The starting design was a 124-residue nanobody directed at the addiction module toxin RelE from an unclassified Candidatus Omnitrophota bacterium. All structures and binding outcomes described here were computed, and none came from experiment.

Target sequence: MYEVILEPRAERELDKVQGDIFPKIDKAILALSKNPRPFGVKKLDEKLHRFRVQDWRVIYAILDKEAKILILRIVRRNEKTYKEL

Starting nanobody, numbered sequentially along the chain: QVQLVESVGGLVQPGDSLRLSCAASGPTFDDLDMAWFRQVPGKEREFVSHISSYGATLYADSVEGRFTISRDSAKRTVYLQMNTLAPEDTAAYYCAATPKKIYTFPSGYGWDSWGQGTLVTVSS

Predicted complex (target, then binder):
Amino acid sequence: MYEVILEPRAERELDKVQGDIFPKIDKAILALSKNPRPFGVKKLDEKLHRFRVQDWRVIYAILDKEAKILILRIVRRNEKTYKEL
Amino acid sequence: QVQLVESVGGLVQPGDSLRLSCAASGPTFDDLDMAWFRQVPGKEREFVSHISSYGATLYADSVEGRFTISRDSAKRTVYLQMNTLAPEDTAAYYCAATPKKIYTFPSGYGWDSWGQGTLVTVSS
Repeated sequence: MYEVILEPRAERELDKVQGDIFPKIDKAILALSKNPRPFGVKKLDEKLHRFRVQDWRVIYAILDKEAKILILRIVRRNEKTYKEL
Repeated sequence: QVQLVESVGGLVQPGDSLRLSCAASGPTFDDLDMAWFRQVPGKEREFVSHISSYGATLYADSVEGRFTISRDSAKRTVYLQMNTLAPEDTAAYYCAATPKKIYTFPSGYGWDSWGQGTLVTVSS
């Protein structure tokens, strides 16, 4: 089971999430502790990964040796669709 | 600060069920993430189950399918229904709560409030 840690920027971004999407994002992040590489995840580089919850994307790093996941960004797709990051 | 009071545990037989409760005092129950941890003397504390303020749940693999966590906002209480108990479930069970969103379940690091613990003994 992995420790899941919200990095400061992702924590602030999650605090801004409103409405019915928040419970869905919360549930998806909870599931990472048992499965760091869920079905449909996109690997962005050696350690970075992305999954989607509707229009939202969660960008995170997997540190397998430490059994840790760092949540780096929680962003809405429409605001950043023409550039990945 | 939230104060947490666990129900009395018990001595039960393998295959029995037991329900633990954790009553929270304080003004913000609906904002709390809640969890159960357990500890066998001489071993590290381990995660059992979690329920978020929005009702999302997570279970340790060792208890999934046997244990159910739930919450009752009117009673300001979180429950752990433990079915099909086995000797390896013998431990002190601790309730924990935090008003902030954290996901550090294996360690319990960063959880703000803890109950005193209640002993559950499963023997043959």

The nanobody lay across a helix and a neighbouring strand of the target. In CDR2, Y54 rested on target F22 and P23, H50 on target L30, and L58 on target M1 and K34. Framework residues D61 and E64 formed salt bridges with that same lysine. In CDR3, Y103 nestled among target V4, L6, I29 and L30 and hydrogen bonded to target D26, which also engaged the binder's S52 and K101. The binder's P106 and S107 met the target's strand at E3. Each step mutated the current lead, initially this design, and was judged against it.

The first step combined Y54L and L58T, and the variant was predicted to bind far worse. No reliable pose emerged. Position 54 lost the ring that covered target F22 and P23, while threonine offered less nonpolar surface to target M1 and K34. Either loss could have mattered.

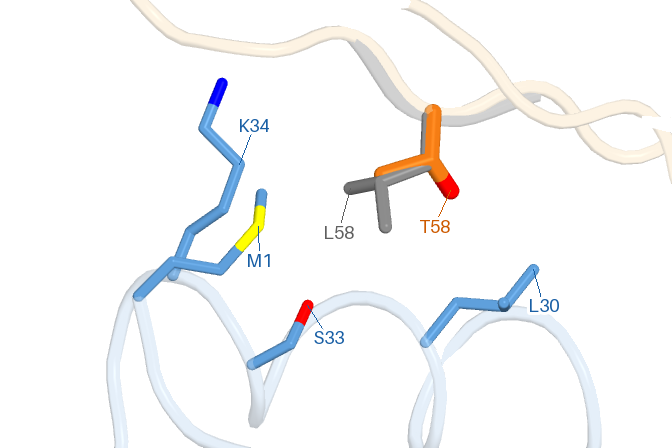
L58T, laid onto the earlier pose near target M1, L30 and K34, with the old side chain gray, the new one orange and target residues blue. Dashes in these pictures mark polar contacts in a single prediction; the description keeps to bonds found in a majority of the models.

With Y103I, P106V and D112A, computed binding fell steeply. The complex could not be placed with confidence. D112 had no lasting target contact, but Y103 had joined the target's strand to its helix, and isoleucine has neither its reach nor its hydroxyl. Valine also removed the proline ring that lay against target M1 and E3.

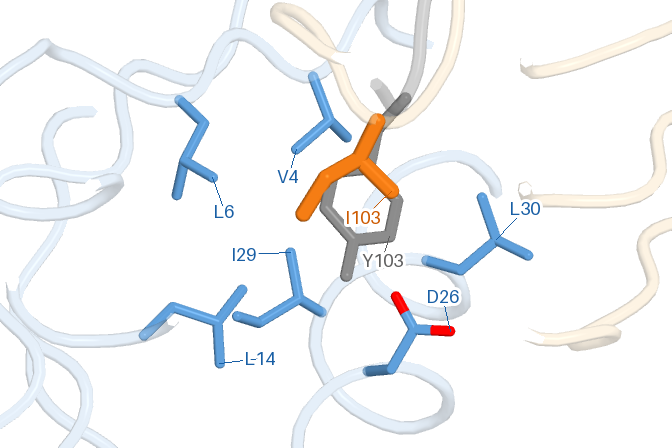
Y103I among target V4, L6, D26, I29 and L30.

The pair H50Y and Y103V was expected to give a much weaker binder. Again the pose was uncertain. Valine probably left the space around Y103 underfilled, although a bulkier residue at 50 may also have crowded target L30.

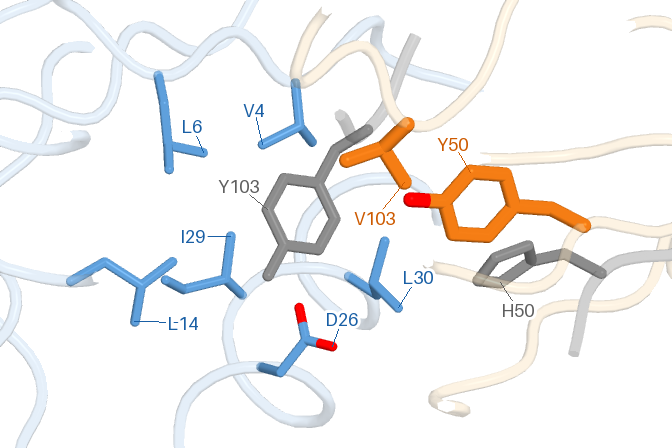
Y103V and H50Y with target V4, L6, D26 and L30.

Next came H50I and P106R, and computed binding went down. I50 still touched target L30. R106 lay against target E3 without forming a salt bridge and gave up proline's contact with target M1, while the binder's S107 lost a hydrogen bond to E3. New contacts from K101 to target F22 and from F105 to target S33 apparently did not compensate.

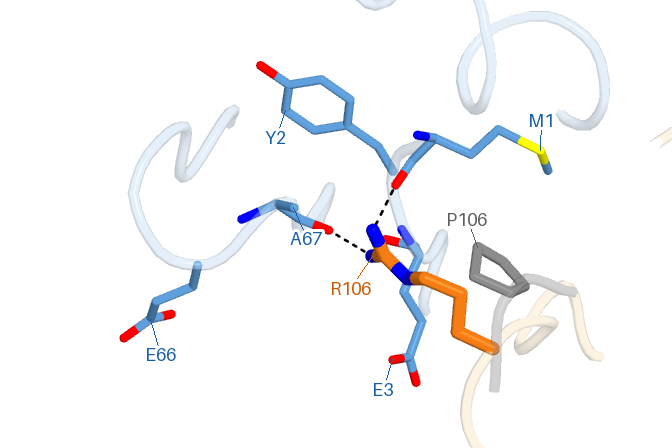
P106R beside target M1, Y2 and E3.

The variant carrying Y54Q and F105L was predicted to bind better. Q54 kept the contacts with target F22 and P23 and also reached target D26, while position 105 switched from target L30 to M1. Flexible side chains may have fitted these surfaces more easily than rings, although Y103 lost its backbone hydrogen bond to target V4. Both mutations were carried into the new lead.

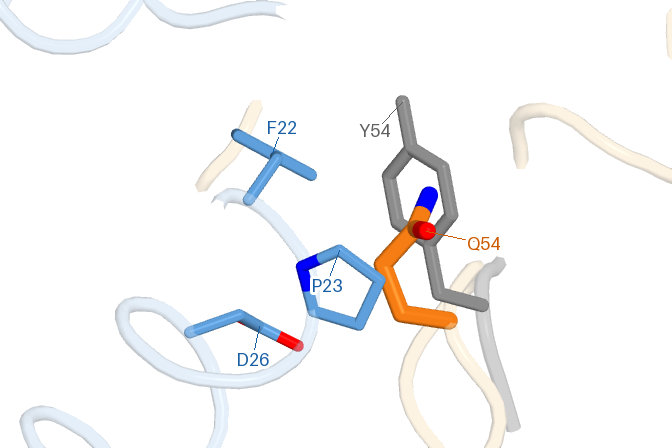
Y54Q beside target F22, P23 and D26.

Introducing L58T, P106Y and S107G sent computed binding sharply down. There was no dependable pose. In the current lead, L58 covered target L30 and K34, P106 fitted against target M1, Y2 and E3, and S107 hydrogen bonded to E3. Glycine removed the serine hydroxyl, and L58T had now appeared in another large loss, though never alone.

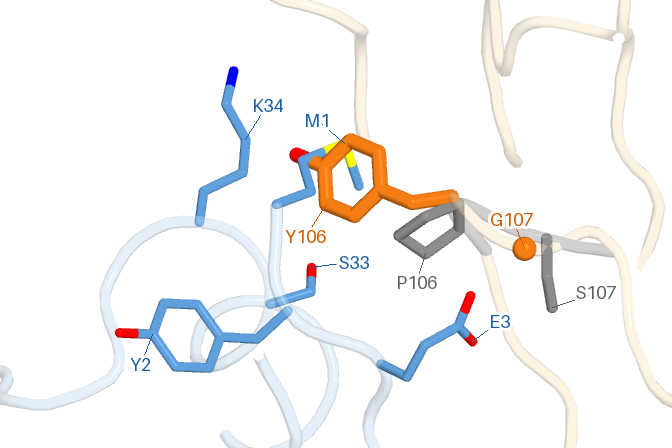
P106Y and S107G, laid onto the earlier pose near target M1, Y2 and E3.

A step with T57S, L58F and Y103F was predicted to bind much worse. Its placement was unresolved. T57 had only grazed target L30, so the other mutations seemed likelier causes: F58 put a rigid ring where leucine had fitted, and F103 lacked the hydroxyl that bonded to target D26.

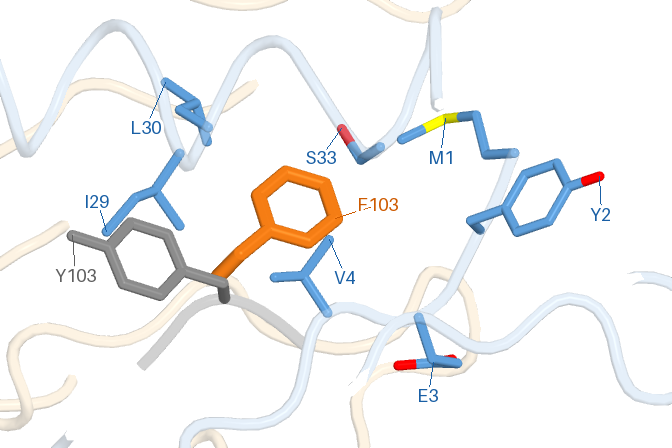
Y103F, laid onto the earlier pose near target V4, I29 and L30.

Together, Y59G, T104V and L105I made what was expected to be a far weaker binder. G59 preserved the backbone hydrogen bond to target K34, and V104 gained a backbone bond to target V4 and contact with S33. However, I105 left target M1 and only brushed E3. The binder's K101, P106 and S107 also lost contacts with target D26, Y2 and E3, respectively. Adjacent beta-branched residues may have reshaped CDR3.

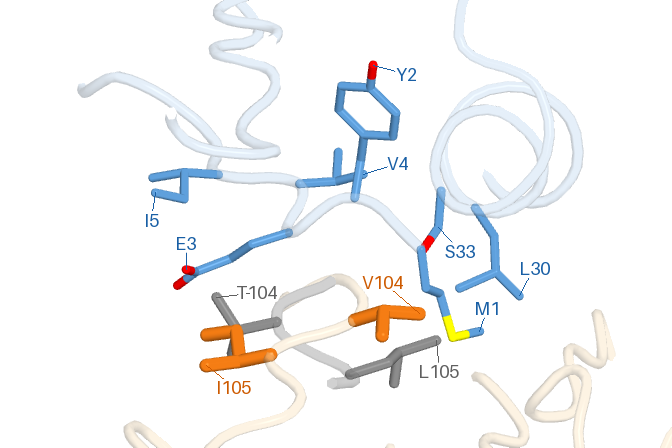
T104V and L105I near target M1, E3, V4 and S33.

For Y103A with S107F, computed binding dropped heavily. No convincing complex was found. Alanine removed the ring that sat among the target's nonpolar residues, and the pair eliminated the hydroxyls facing target D26 and E3.

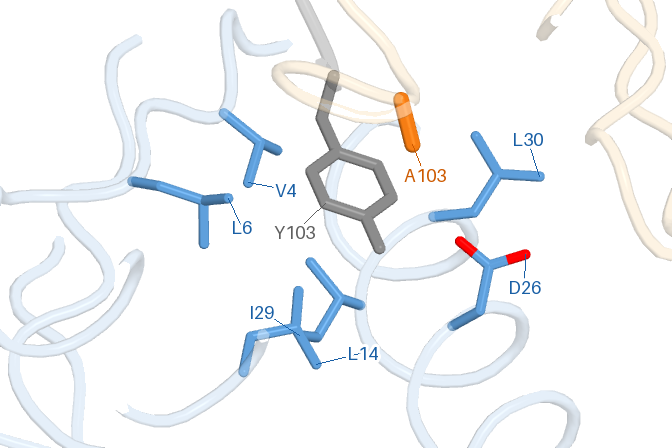
Y103A, laid onto the earlier pose among target V4, L6, D26, I29 and L30.

The combination of T57L, L105F and S107F was predicted to bind far worse. L57 skimmed target L30 as threonine had, and F105 returned from target M1 to L30. F107 lost serine's hydrogen bonds to target E3 and made no lasting contact, while P106 came away from target M1 and Y2. This suggested a loosened hold on the start of the target chain.

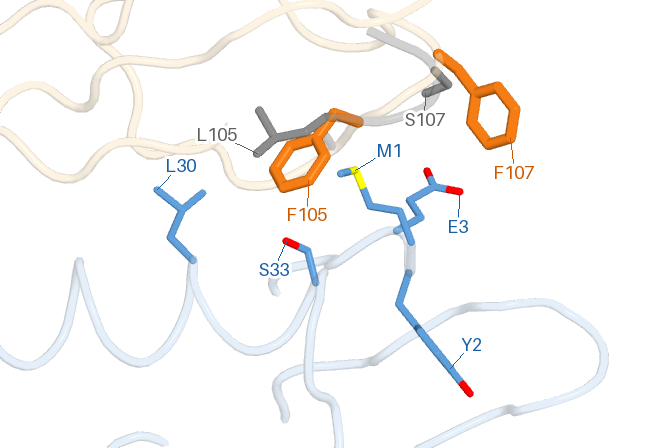
L105F and S107F with target M1, Y2, E3 and L30.

When A56Y and L105N were introduced, the result was expected to be a much weaker binder. The pose could not be trusted. A56 had sat against target K27, where tyrosine might not fit, and asparagine was a shorter, polar replacement for the leucine on target M1.

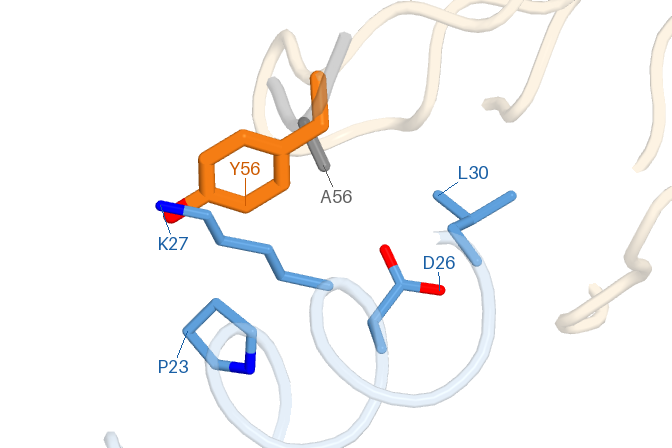
A56Y near target D26, K27 and L30.

Q54Y and Y109E lowered computed binding by a wide margin. The restored tyrosine kept target F22 and P23 but lost D26. Y109 had made no persistent contact, whereas E109 brought a negative charge close to target E3, so repulsion plausibly contributed.

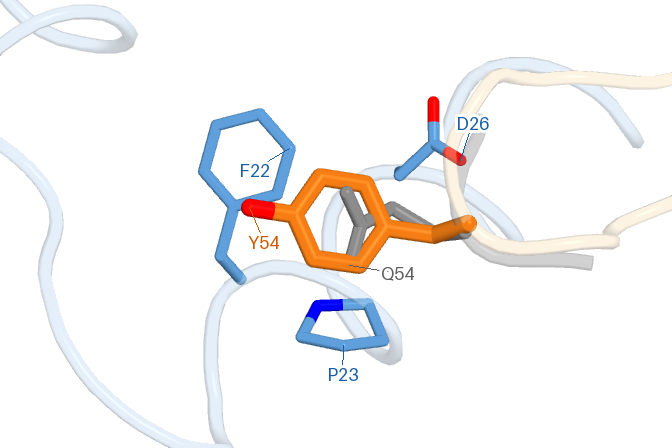
Q54Y beside target F22, P23 and D26.

With T57L and L58I, the design was expected to be a stronger binder. L57 had no consistent target contact, I58 kept target L30 but left K34, and the binder's K101 no longer packed against target D26. These contacts did not explain the gain. Both mutations entered the current lead.

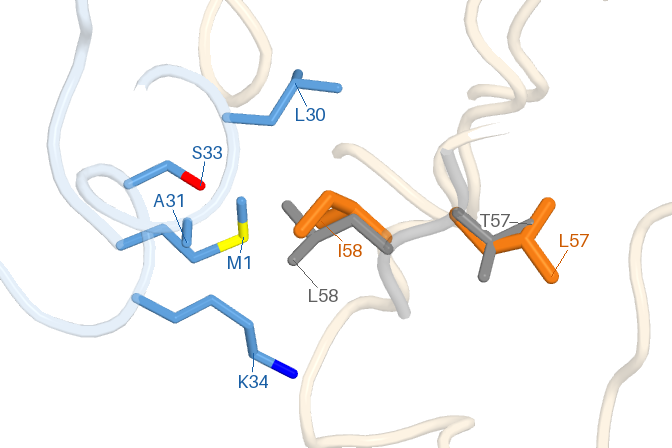
L58I and T57L near target M1, L30 and K34.

The step pairing A56S with Y103F was predicted to bind far worse. It yielded no reliable pose. Serine added only a hydroxyl beside target K27, while phenylalanine again removed the one directed at target D26. The recurrence pointed to the tyrosine's hydrogen bond, though it did not isolate it.

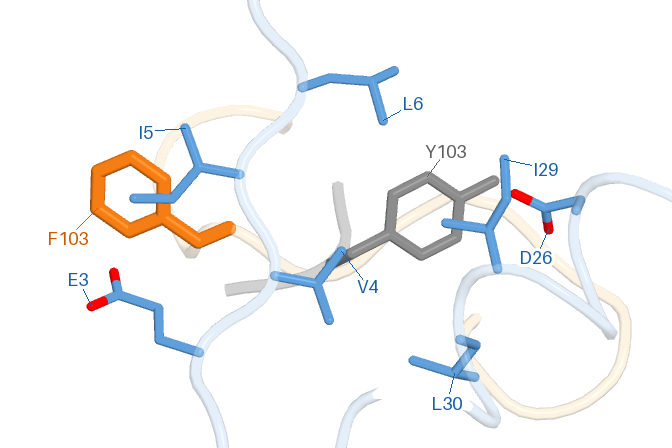
Y103F among target V4, L6, D26, I29 and L30.

Under Q54L, Y59A and W111F, computed binding went up. L54 covered target F22, P23 and D26 as glutamine had, with a nonpolar surface that probably suited the first two. A59 retained the bond to target K34, which needed only backbone, and position 111 remained without steady contact. The binder's I58 picked up target K34, and Y103 regained its backbone bond to target V4. All three mutations were kept. Leucine at 54 was therefore acceptable here, which cast further suspicion on L58T in the first step.

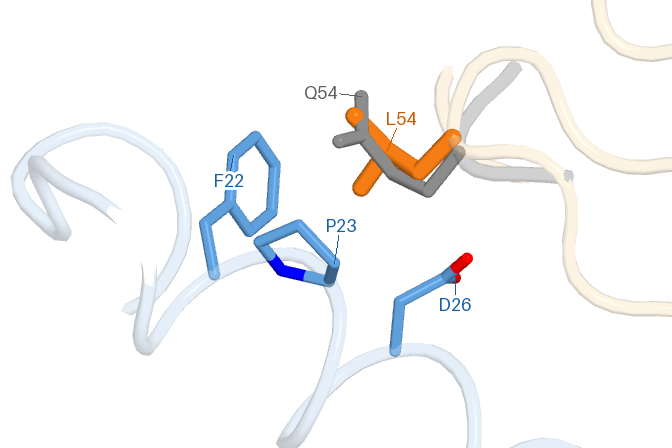
Q54L beside target F22, P23 and D26.

S52I, L54E and L105T gave a variant predicted to bind much worse. Its position on the target was uncertain. Isoleucine could not reproduce serine's hydrogen bond to target D26, glutamate placed a like charge near that residue, and threonine shortened the side chain that had reached target M1.

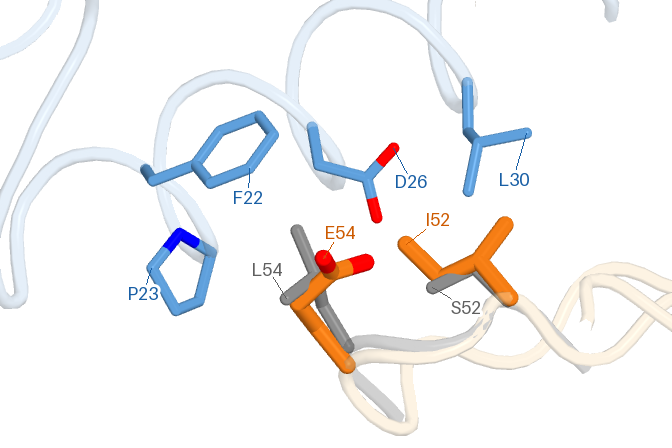
L54E and S52I, laid onto the earlier pose near target F22, P23 and D26.

The best design carried Y54L, T57L, L58I, Y59A, F105L and W111F. It had a confidently modelled interface and was expected to be a far stronger binder than the start.

Its sequence: QVQLVESVGGLVQPGDSLRLSCAASGPTFDDLDMAWFRQVPGKEREFVSHISSLGALIAADSVEGRFTISRDSAKRTVYLQMNTLAPEDTAAYYCAATPKKIYTLPSGYGFDSWGQGTLVTVSS

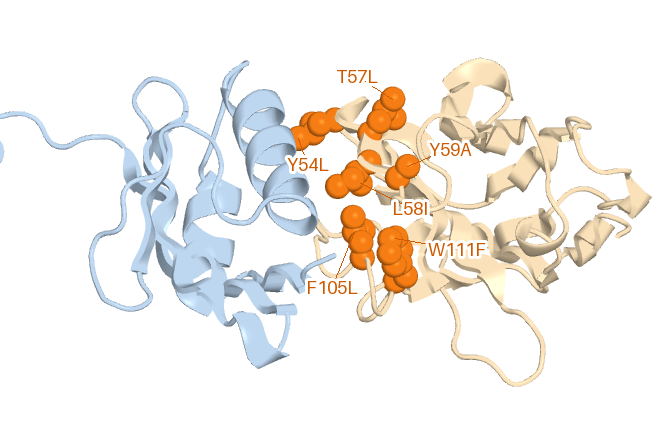
The final complex, with the target pale blue, the binder pale orange and side chains that differ from the start as orange spheres.

Because mutations always came in groups, preferences at single positions remained inferences. The predictions favored tyrosine at binder position 103, with its ring among target V4, L6, I29 and L30 and its hydroxyl on D26. Every variant that replaced it was predicted to bind far worse. They also favored keeping S52 and K101 beside target D26, P106 and S107 at target E3, and D61 and E64 at target K34.

Around these anchors, the predictions favored medium-sized, uncharged side chains: leucine or glutamine at binder position 54 over target F22 and P23, isoleucine or leucine at 58 over target L30, and leucine at 105 against target M1. Alanine served at both 56 and 59. They disfavored combinations that put acidic residues near target E3 or D26, removed the hydroxyls bonded to those residues, placed short polar side chains at 58 or 105, or added bulky rings at 56, 58, 106 or 107.